Substitutions in a nanobody against a colicin/pyocin immunity protein

The target is a bacterial colicin immunity protein / pyocin immunity protein, or possibly one domain of it: MPMTYEEYLDEVTTLITEKYDLEDEAAIALVMAAQDKEYFCPHDDDPALRNLEQAHADARKLFKERQNFLA

The starting binder is a nanobody, numbered sequentially along its chain: QVQLVESGGGLVQAGGSLRLSCAASGATSGLKSMTWFRQAPGKEREFVAAVVRSGSITTYLPSVKGRFTISRDNAKNTVYLQMSSLKPEDTAVYYCGGSRLWFVSTAAGVDYWGQGTQVTVSS

Predicted structure:
Amino acid sequence: MPMTYEEYLDEVTTLITEKYDLEDEAAIALVMAAQDKEYFCPHDDDPALRNLEQAHADARKLFKERQNFLA
Amino acid sequence: QVQLVESGGGLVQAGGSLRLSCAASGATSGLKSMTWFRQAPGKEREFVAAVVRSGSITTYLPSVKGRFTISRDNAKNTVYLQMSSLKPEDTAVYYCGGSRLWFVSTAAGVDYWGQGTQVTVSS
């Protein structure tokens, strides 16, 4: 069953804190910044994109590119 | 089990201010965020504001941004909504929500609701 959009953002945030050792606030701010840049619009539109494999990919991308999202 | 009790609603003239409170009790340690929603007669509940557990990150409905401030006092397990520059269209029952998710923008993301407090803004 697909996650809701809000559950998806929570999962991505959790993965960032667990895999890349960011504090909760830093991970939340990064996910919010990505959301503000419309990174998650496809995920909002298509429940099939809200799955665990995609969440790991998004967590990795957001972390690796965090200076671009937070700029 | 979490209980949320809102207070501070009332009648106020346009341009005025009110401060709503939401006292949380029970098993609150699992809550990642607290929210305010509002519901005008004949409408669905509308997201107003959210604050994460630490108090450091907030989000707002665009039409209230700059006029409303959400905050929390973790020592008291209480969330506040400071409303200023009130308009007749802000008239609604305001509901406090608690969620086990960091990001809440729809009612479906809320796990616990208060009973609501009425805010009426006269012109």

Every structure and binding effect here, however plausible, comes from computation and has not been measured.

The first step is G109V, in the binder's CDR3, where the glycine only grazes target E6. How is predicted binding affected? It isn't, really. The valine rests against E6, but binder S105 and T106 lose their backbone hydrogen bonds to that glutamate, so gain and loss may cancel. The starting design remains the running best.

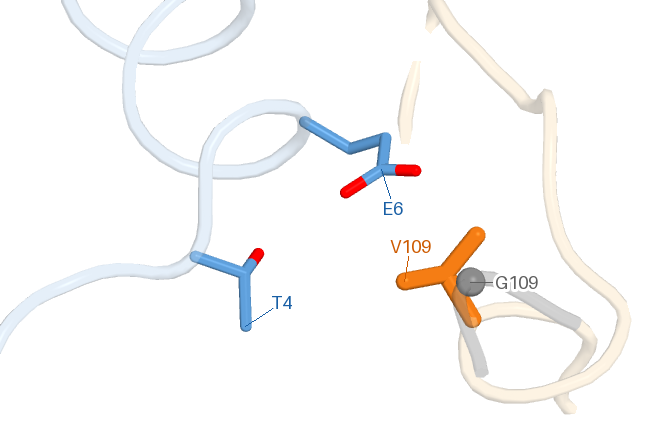
G109V near target T4 and E6, with the old side chain in gray, the new one in orange and target residues in blue. Only one of the repeated predictions is pictured each time, with dashes for its possible hydrogen bonds; the discussion ignores those that don't recur across predictions.

Binder V104, also in CDR3, makes only glancing contact with target E6. Would V104F be likely to compromise the binder's hold? Yes, and the predicted loss is large. No reliable bound arrangement emerges. The valine's slight contact does not explain this, though it may help shape the loop in a way that a bulky ring cannot.

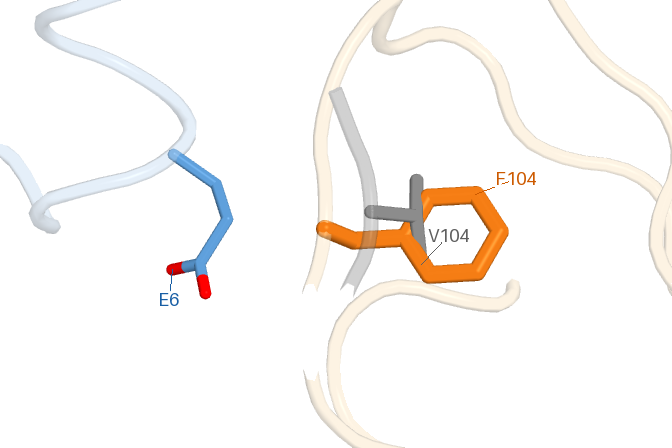
V104F beside target E6.

In CDR1, binder K32 forms a salt bridge with target D10. What does K32N do to predicted affinity? It lowers it sharply, and the complex can no longer be modelled with confidence. Asparagine is shorter than lysine and uncharged, so it probably cannot replace the pairing with this aspartate.

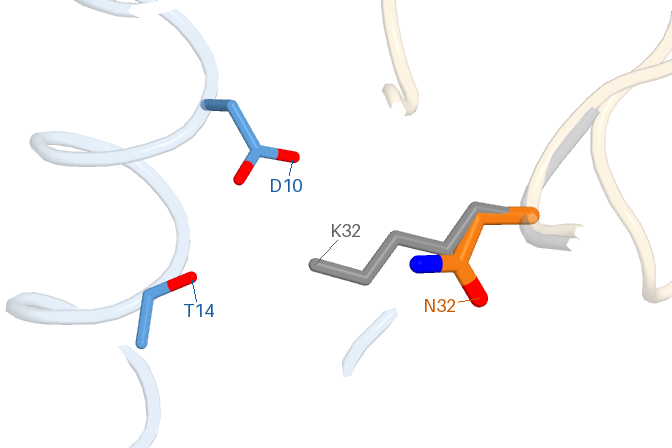
K32N with target D10 and T14.

Binder I57, in CDR2, lies against target I28 and M32. True or false: relative to the running best, I57L is predicted to favor binding. False; it would strongly disfavor it. Leucine reaches the same two residues, while binder T106 loses its backbone hydrogen bond to target E6. That seems too little to explain so large a drop, but moving the side chain's branch point may spoil a close hydrophobic fit.

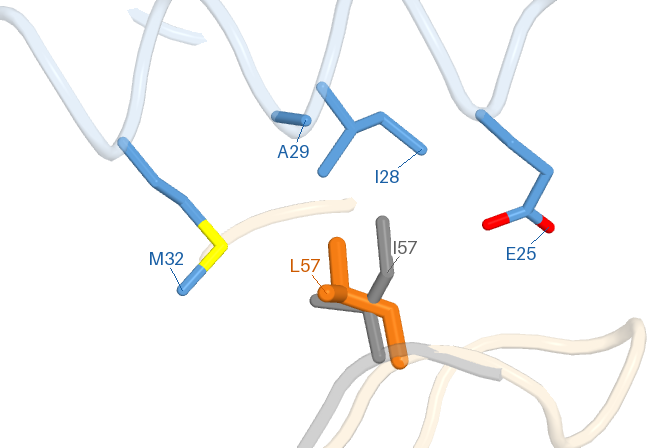
I57L with target E25, I28, A29 and M32.

Binder L101, in CDR3, lies across target E6, E7 and D10. What is the call on L101G: keep, cut or indifferent? Cut; predicted binding worsens. Glycine retains just a trace of contact with D10. Binder F103 picks up D10 but leaves target M32, and both the binder's K32 salt bridge and a hydrogen bond from its T106 disappear. The leucine probably fills space that steadies these neighboring interactions.

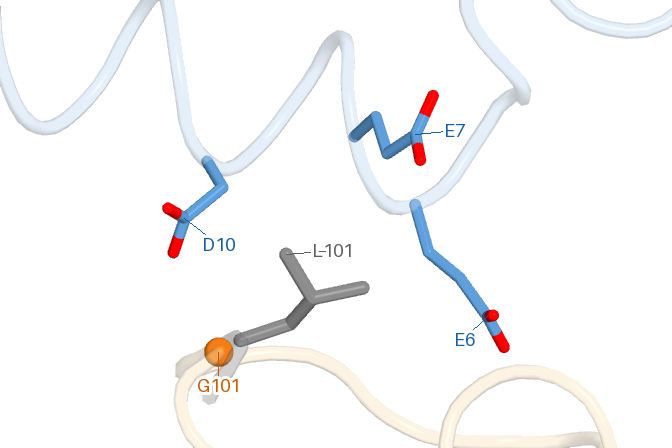
L101G with target E6, E7 and D10.

In CDR3, binder T106 makes both backbone and side-chain hydrogen bonds to target E6. How does modelled binding respond to T106S? Hardly at all. Serine keeps the side-chain bond, although the backbone bonds from binder positions 105 and 106 are lost. The shared hydroxyl seems to be enough, and the running best keeps its threonine.

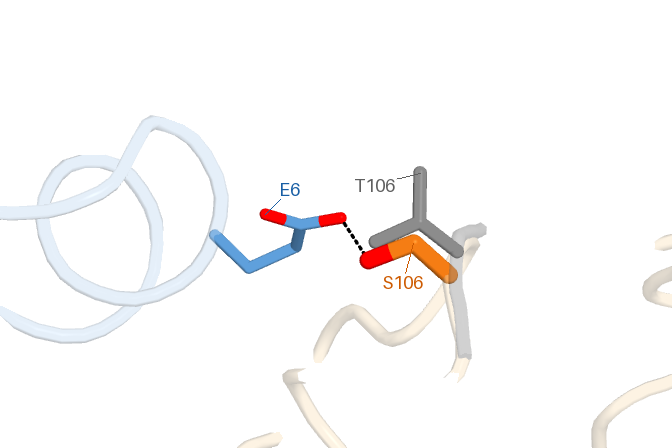
T106S beside target E6.

The next step, I57V, returns to the binder isoleucine that meets target I28 and M32. Is it likely to compromise the hold? Yes, the hold is predicted to weaken. Valine still touches both residues, and binder T106 loses a hydrogen bond to target E6. Valine keeps isoleucine's branching but lacks a carbon, and it costs less than leucine did, which suggests that shape matters most here and size matters too.

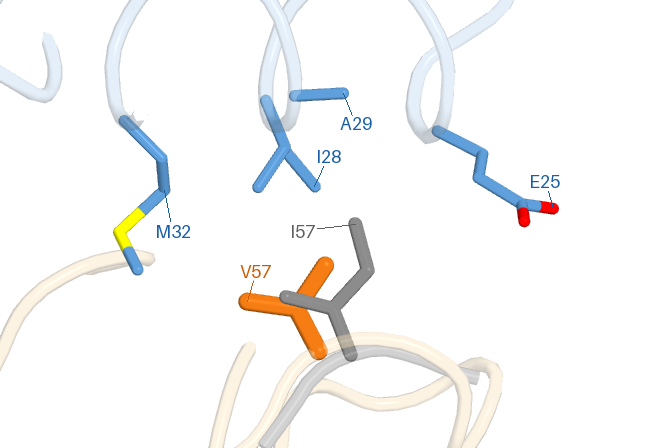
I57V with target E25, I28, A29 and M32.

L101F puts a ring in place of the binder leucine spanning target E6, E7 and D10. What does it do to computed affinity? It lowers it greatly. Phenylalanine touches the same three residues, but binder W102 loses its backbone hydrogen bond to D10, and binder S105 loses both bonds to E6. The ring may wedge the loop away from the target's helix.

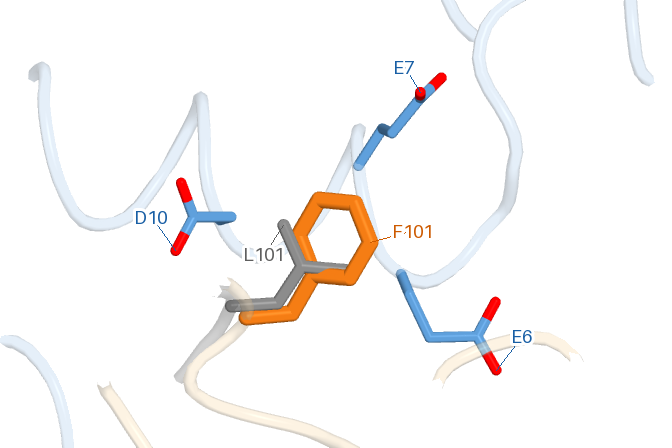
L101F with target E6, E7 and D10.

L101Y replaces that same leucine over target E6, E7 and D10. True or false: the prediction favors it over the running best. False; it is heavily disfavored, and no dependable binding pose is found. A hydroxyl could in principle bond to these acidic residues, but the ring carrying it is probably too bulky, as with phenylalanine.

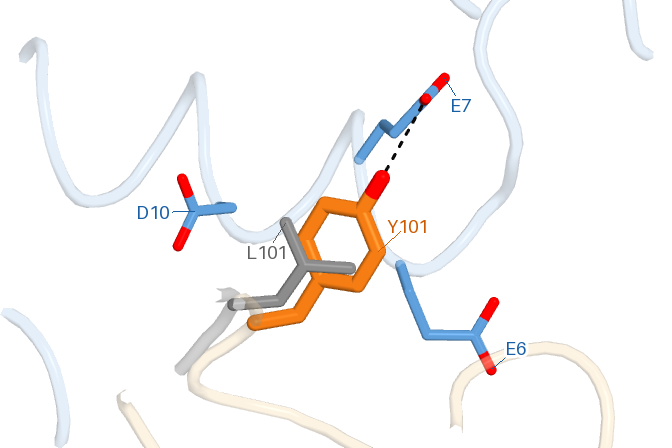
L101Y with target E6, E7 and D10.

K32F changes the binder lysine paired with target D10. Keep, cut or indifferent? Cut; predicted binding is far worse, with no trustworthy placement on the target. A small polar residue and a large hydrophobic one have now both fared badly here, pointing to lysine's charge, and perhaps its reach, as what matters.

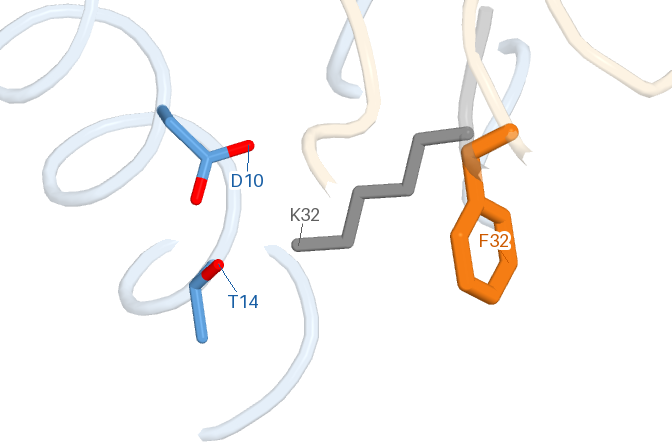
K32F, laid onto the earlier design's pose, with target D10 and T14.

Binder F103, in CDR3, sits on a hydrophobic patch made of target L9, I28, V31 and M32. How is predicted binding affected by F103Y? Positively, and this becomes the running best. Tyrosine keeps L9, I28 and V31, gives up M32, adds contact with target D10 and T13, and hydrogen-bonds to T13. The ring still suits the patch while its hydroxyl finds a partner at the edge, apparently outweighing the loss of both bonds from binder T106 to target E6.

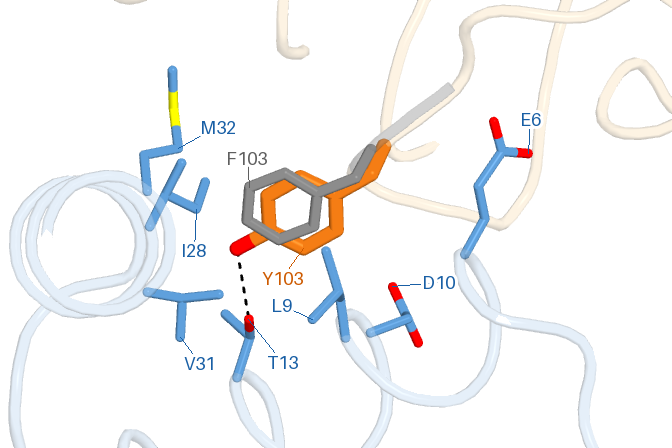
F103Y with target E6, L9, D10, T13, I28, V31 and M32.

In this running best, binder R53 in CDR2 forms a salt bridge with target D24. Would R53N compromise the hold? Unlikely; the predicted hold stays about the same, so the arginine is retained. Asparagine makes no lasting contact with the target, while binder W102 gains some against target D10. Either that compensates, or this salt bridge contributes much less than the one from binder K32.

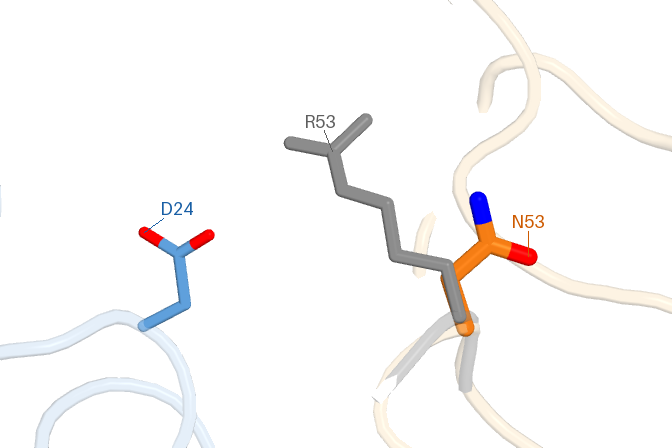
R53N beside target D24.

V104Q alters the binder valine that just brushes target E6. What happens to predicted affinity? It falls. Glutamine has equally little contact with E6, and the bridge from binder R53 to target D24 is lost, though the previous step suggests that alone matters little. Since phenylalanine was also disfavored, a compact side chain may be needed here to support the loop.

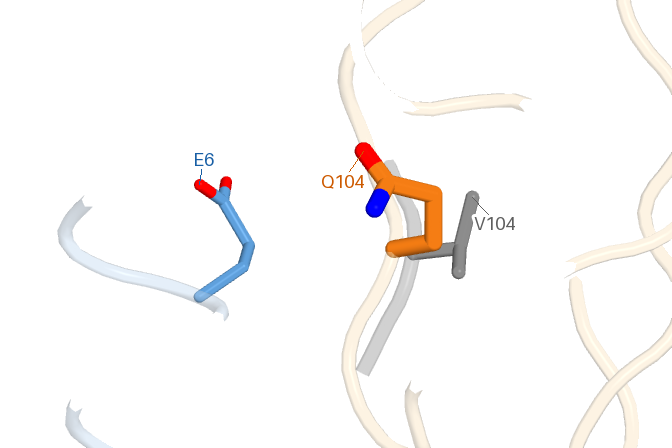
V104Q beside target E6.

Binder L101 now rests against target E7 and D10. True or false: L101H is expected to improve on the running best. False; it disfavors predicted binding. Histidine touches target E6, E7 and D10 and hydrogen-bonds to D10, while binder S56 gains a bond to target E25 and binder Y103 reaches target M32. However, the binder loses its K32 and R53 salt bridges and the bond from its S105 to E6. The new bond to D10 may come at the expense of the more valuable lysine pairing.

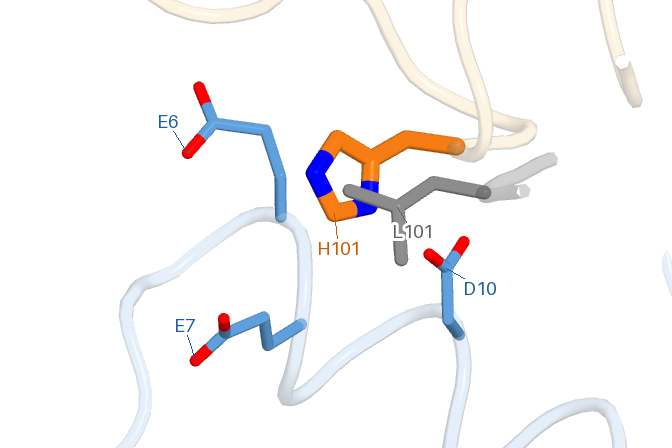
L101H with target E6, E7 and D10.

Binder G109 has no consistent contact with the target in the running best. Is G109A a keep, a cut or a matter of indifference? A keep; predicted binding improves, and it joins F103Y in the running best. The alanine settles against target E6, and binder T106 regains a hydrogen bond to that residue. A methyl group may fill the gap without the crowding that valine could cause, although valine was tried before F103Y was present.

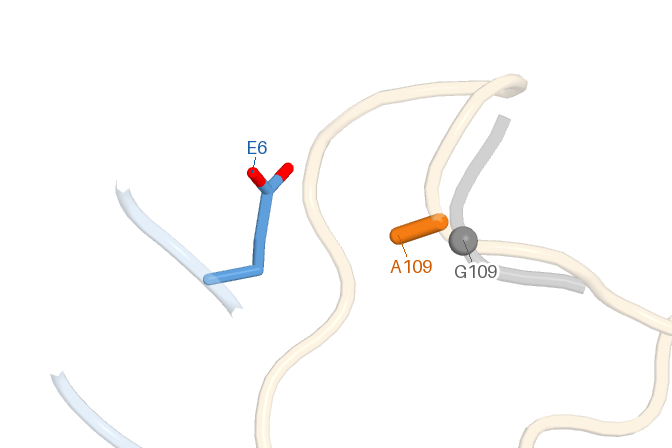
G109A beside target E6.

Binder S105, in CDR3, hydrogen-bonds to target E6. How does S105Y affect modelled binding? Favorably, so it is carried forward with F103Y/G109A. Tyrosine trades the side-chain bond to E6 for a backbone one, lies against target Y5 and Q35, and hydrogen-bonds to Q35. The likely benefit is that the ring covers surface beyond serine's reach while its hydroxyl finds a polar partner.

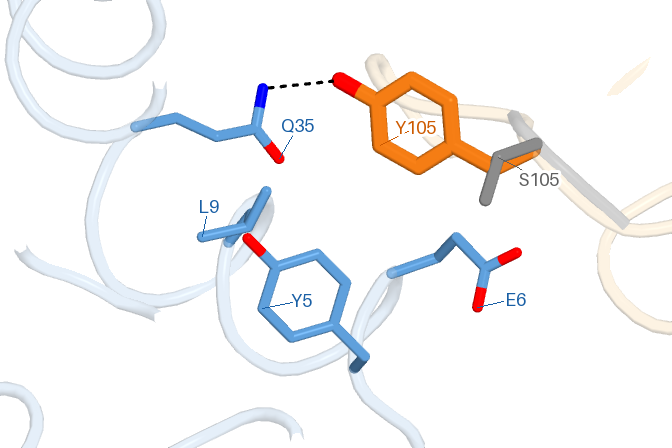
S105Y with target Y5, E6, L9 and Q35.

L101R introduces a positive charge where the binder's leucine contacts target E6, E7 and D10. Would it be likely to compromise the hold? Yes, the prediction is for a weaker hold. Arginine forms a salt bridge with E7 and still touches D10, and binder Y103 gains target M32, but this position's contact with E6 is lost. Acidic as the surface is, leucine's moderate size and snug fit seem to be worth more than a charge pair.

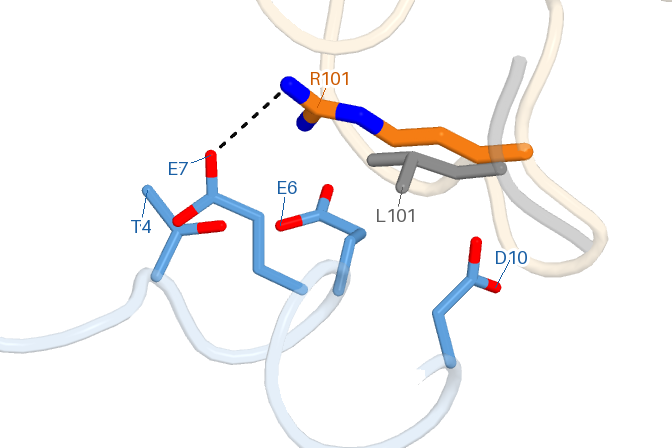
L101R with target T4, E6, E7 and D10.

Binder W102, in CDR3, covers target T13, D24 and I28 and makes a backbone hydrogen bond to target D10. What does W102H do to expected affinity? It lowers it. Histidine keeps the backbone bond and I28, and adds contact and another hydrogen bond with D10, while binder Y105 gains contact with target E6. But the smaller ring no longer reaches T13 or D24, and tryptophan's broad coverage probably counts for more.

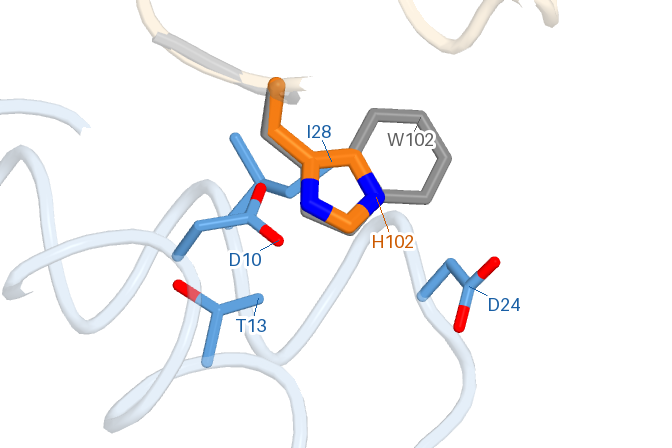
W102H with target D10, T13, D24 and I28.

The best design overall is F103Y/S105Y/G109A, which has a confidently modelled interface and is predicted to bind far better than the start: QVQLVESGGGLVQAGGSLRLSCAASGATSGLKSMTWFRQAPGKEREFVAAVVRSGSITTYLPSVKGRFTISRDNAKNTVYLQMSSLKPEDTAVYYCGGSRLWYVYTAAAVDYWGQGTQVTVSS

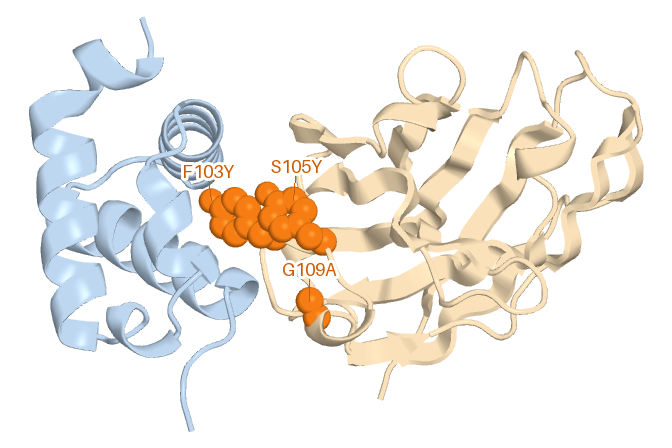
The whole final complex, with the target in pale blue, the binder in pale orange and the side chains that differ from the start as orange spheres.

Against this helical surface, the predictions favor a CDR3 that lays aromatic rings on the target, supported by CDR1 and CDR2. Binder position 102 prefers tryptophan, spanning target T13, D24 and I28. Tyrosine is favored at binder 103, covering target L9, I28 and V31 and bonding to T13, and at binder 105, reaching target Y5 and Q35. The binder does best with lysine at 32 to pair with target D10, leucine at 101 over target E6, E7 and D10, and isoleucine at 57 against target I28 and M32. Near target E6, it benefits from alanine at 109 and accepts either threonine or serine at 106. Its arginine at 53 appears dispensable.

The predictions argue against removing the charge at binder 32, reshaping or shortening 57, shrinking 102, enlarging the valine at 104, or replacing the leucine at 101 with glycine, a ring or arginine. On this target, an extra hydrogen bond or salt bridge appears to help only when the close fit around it survives.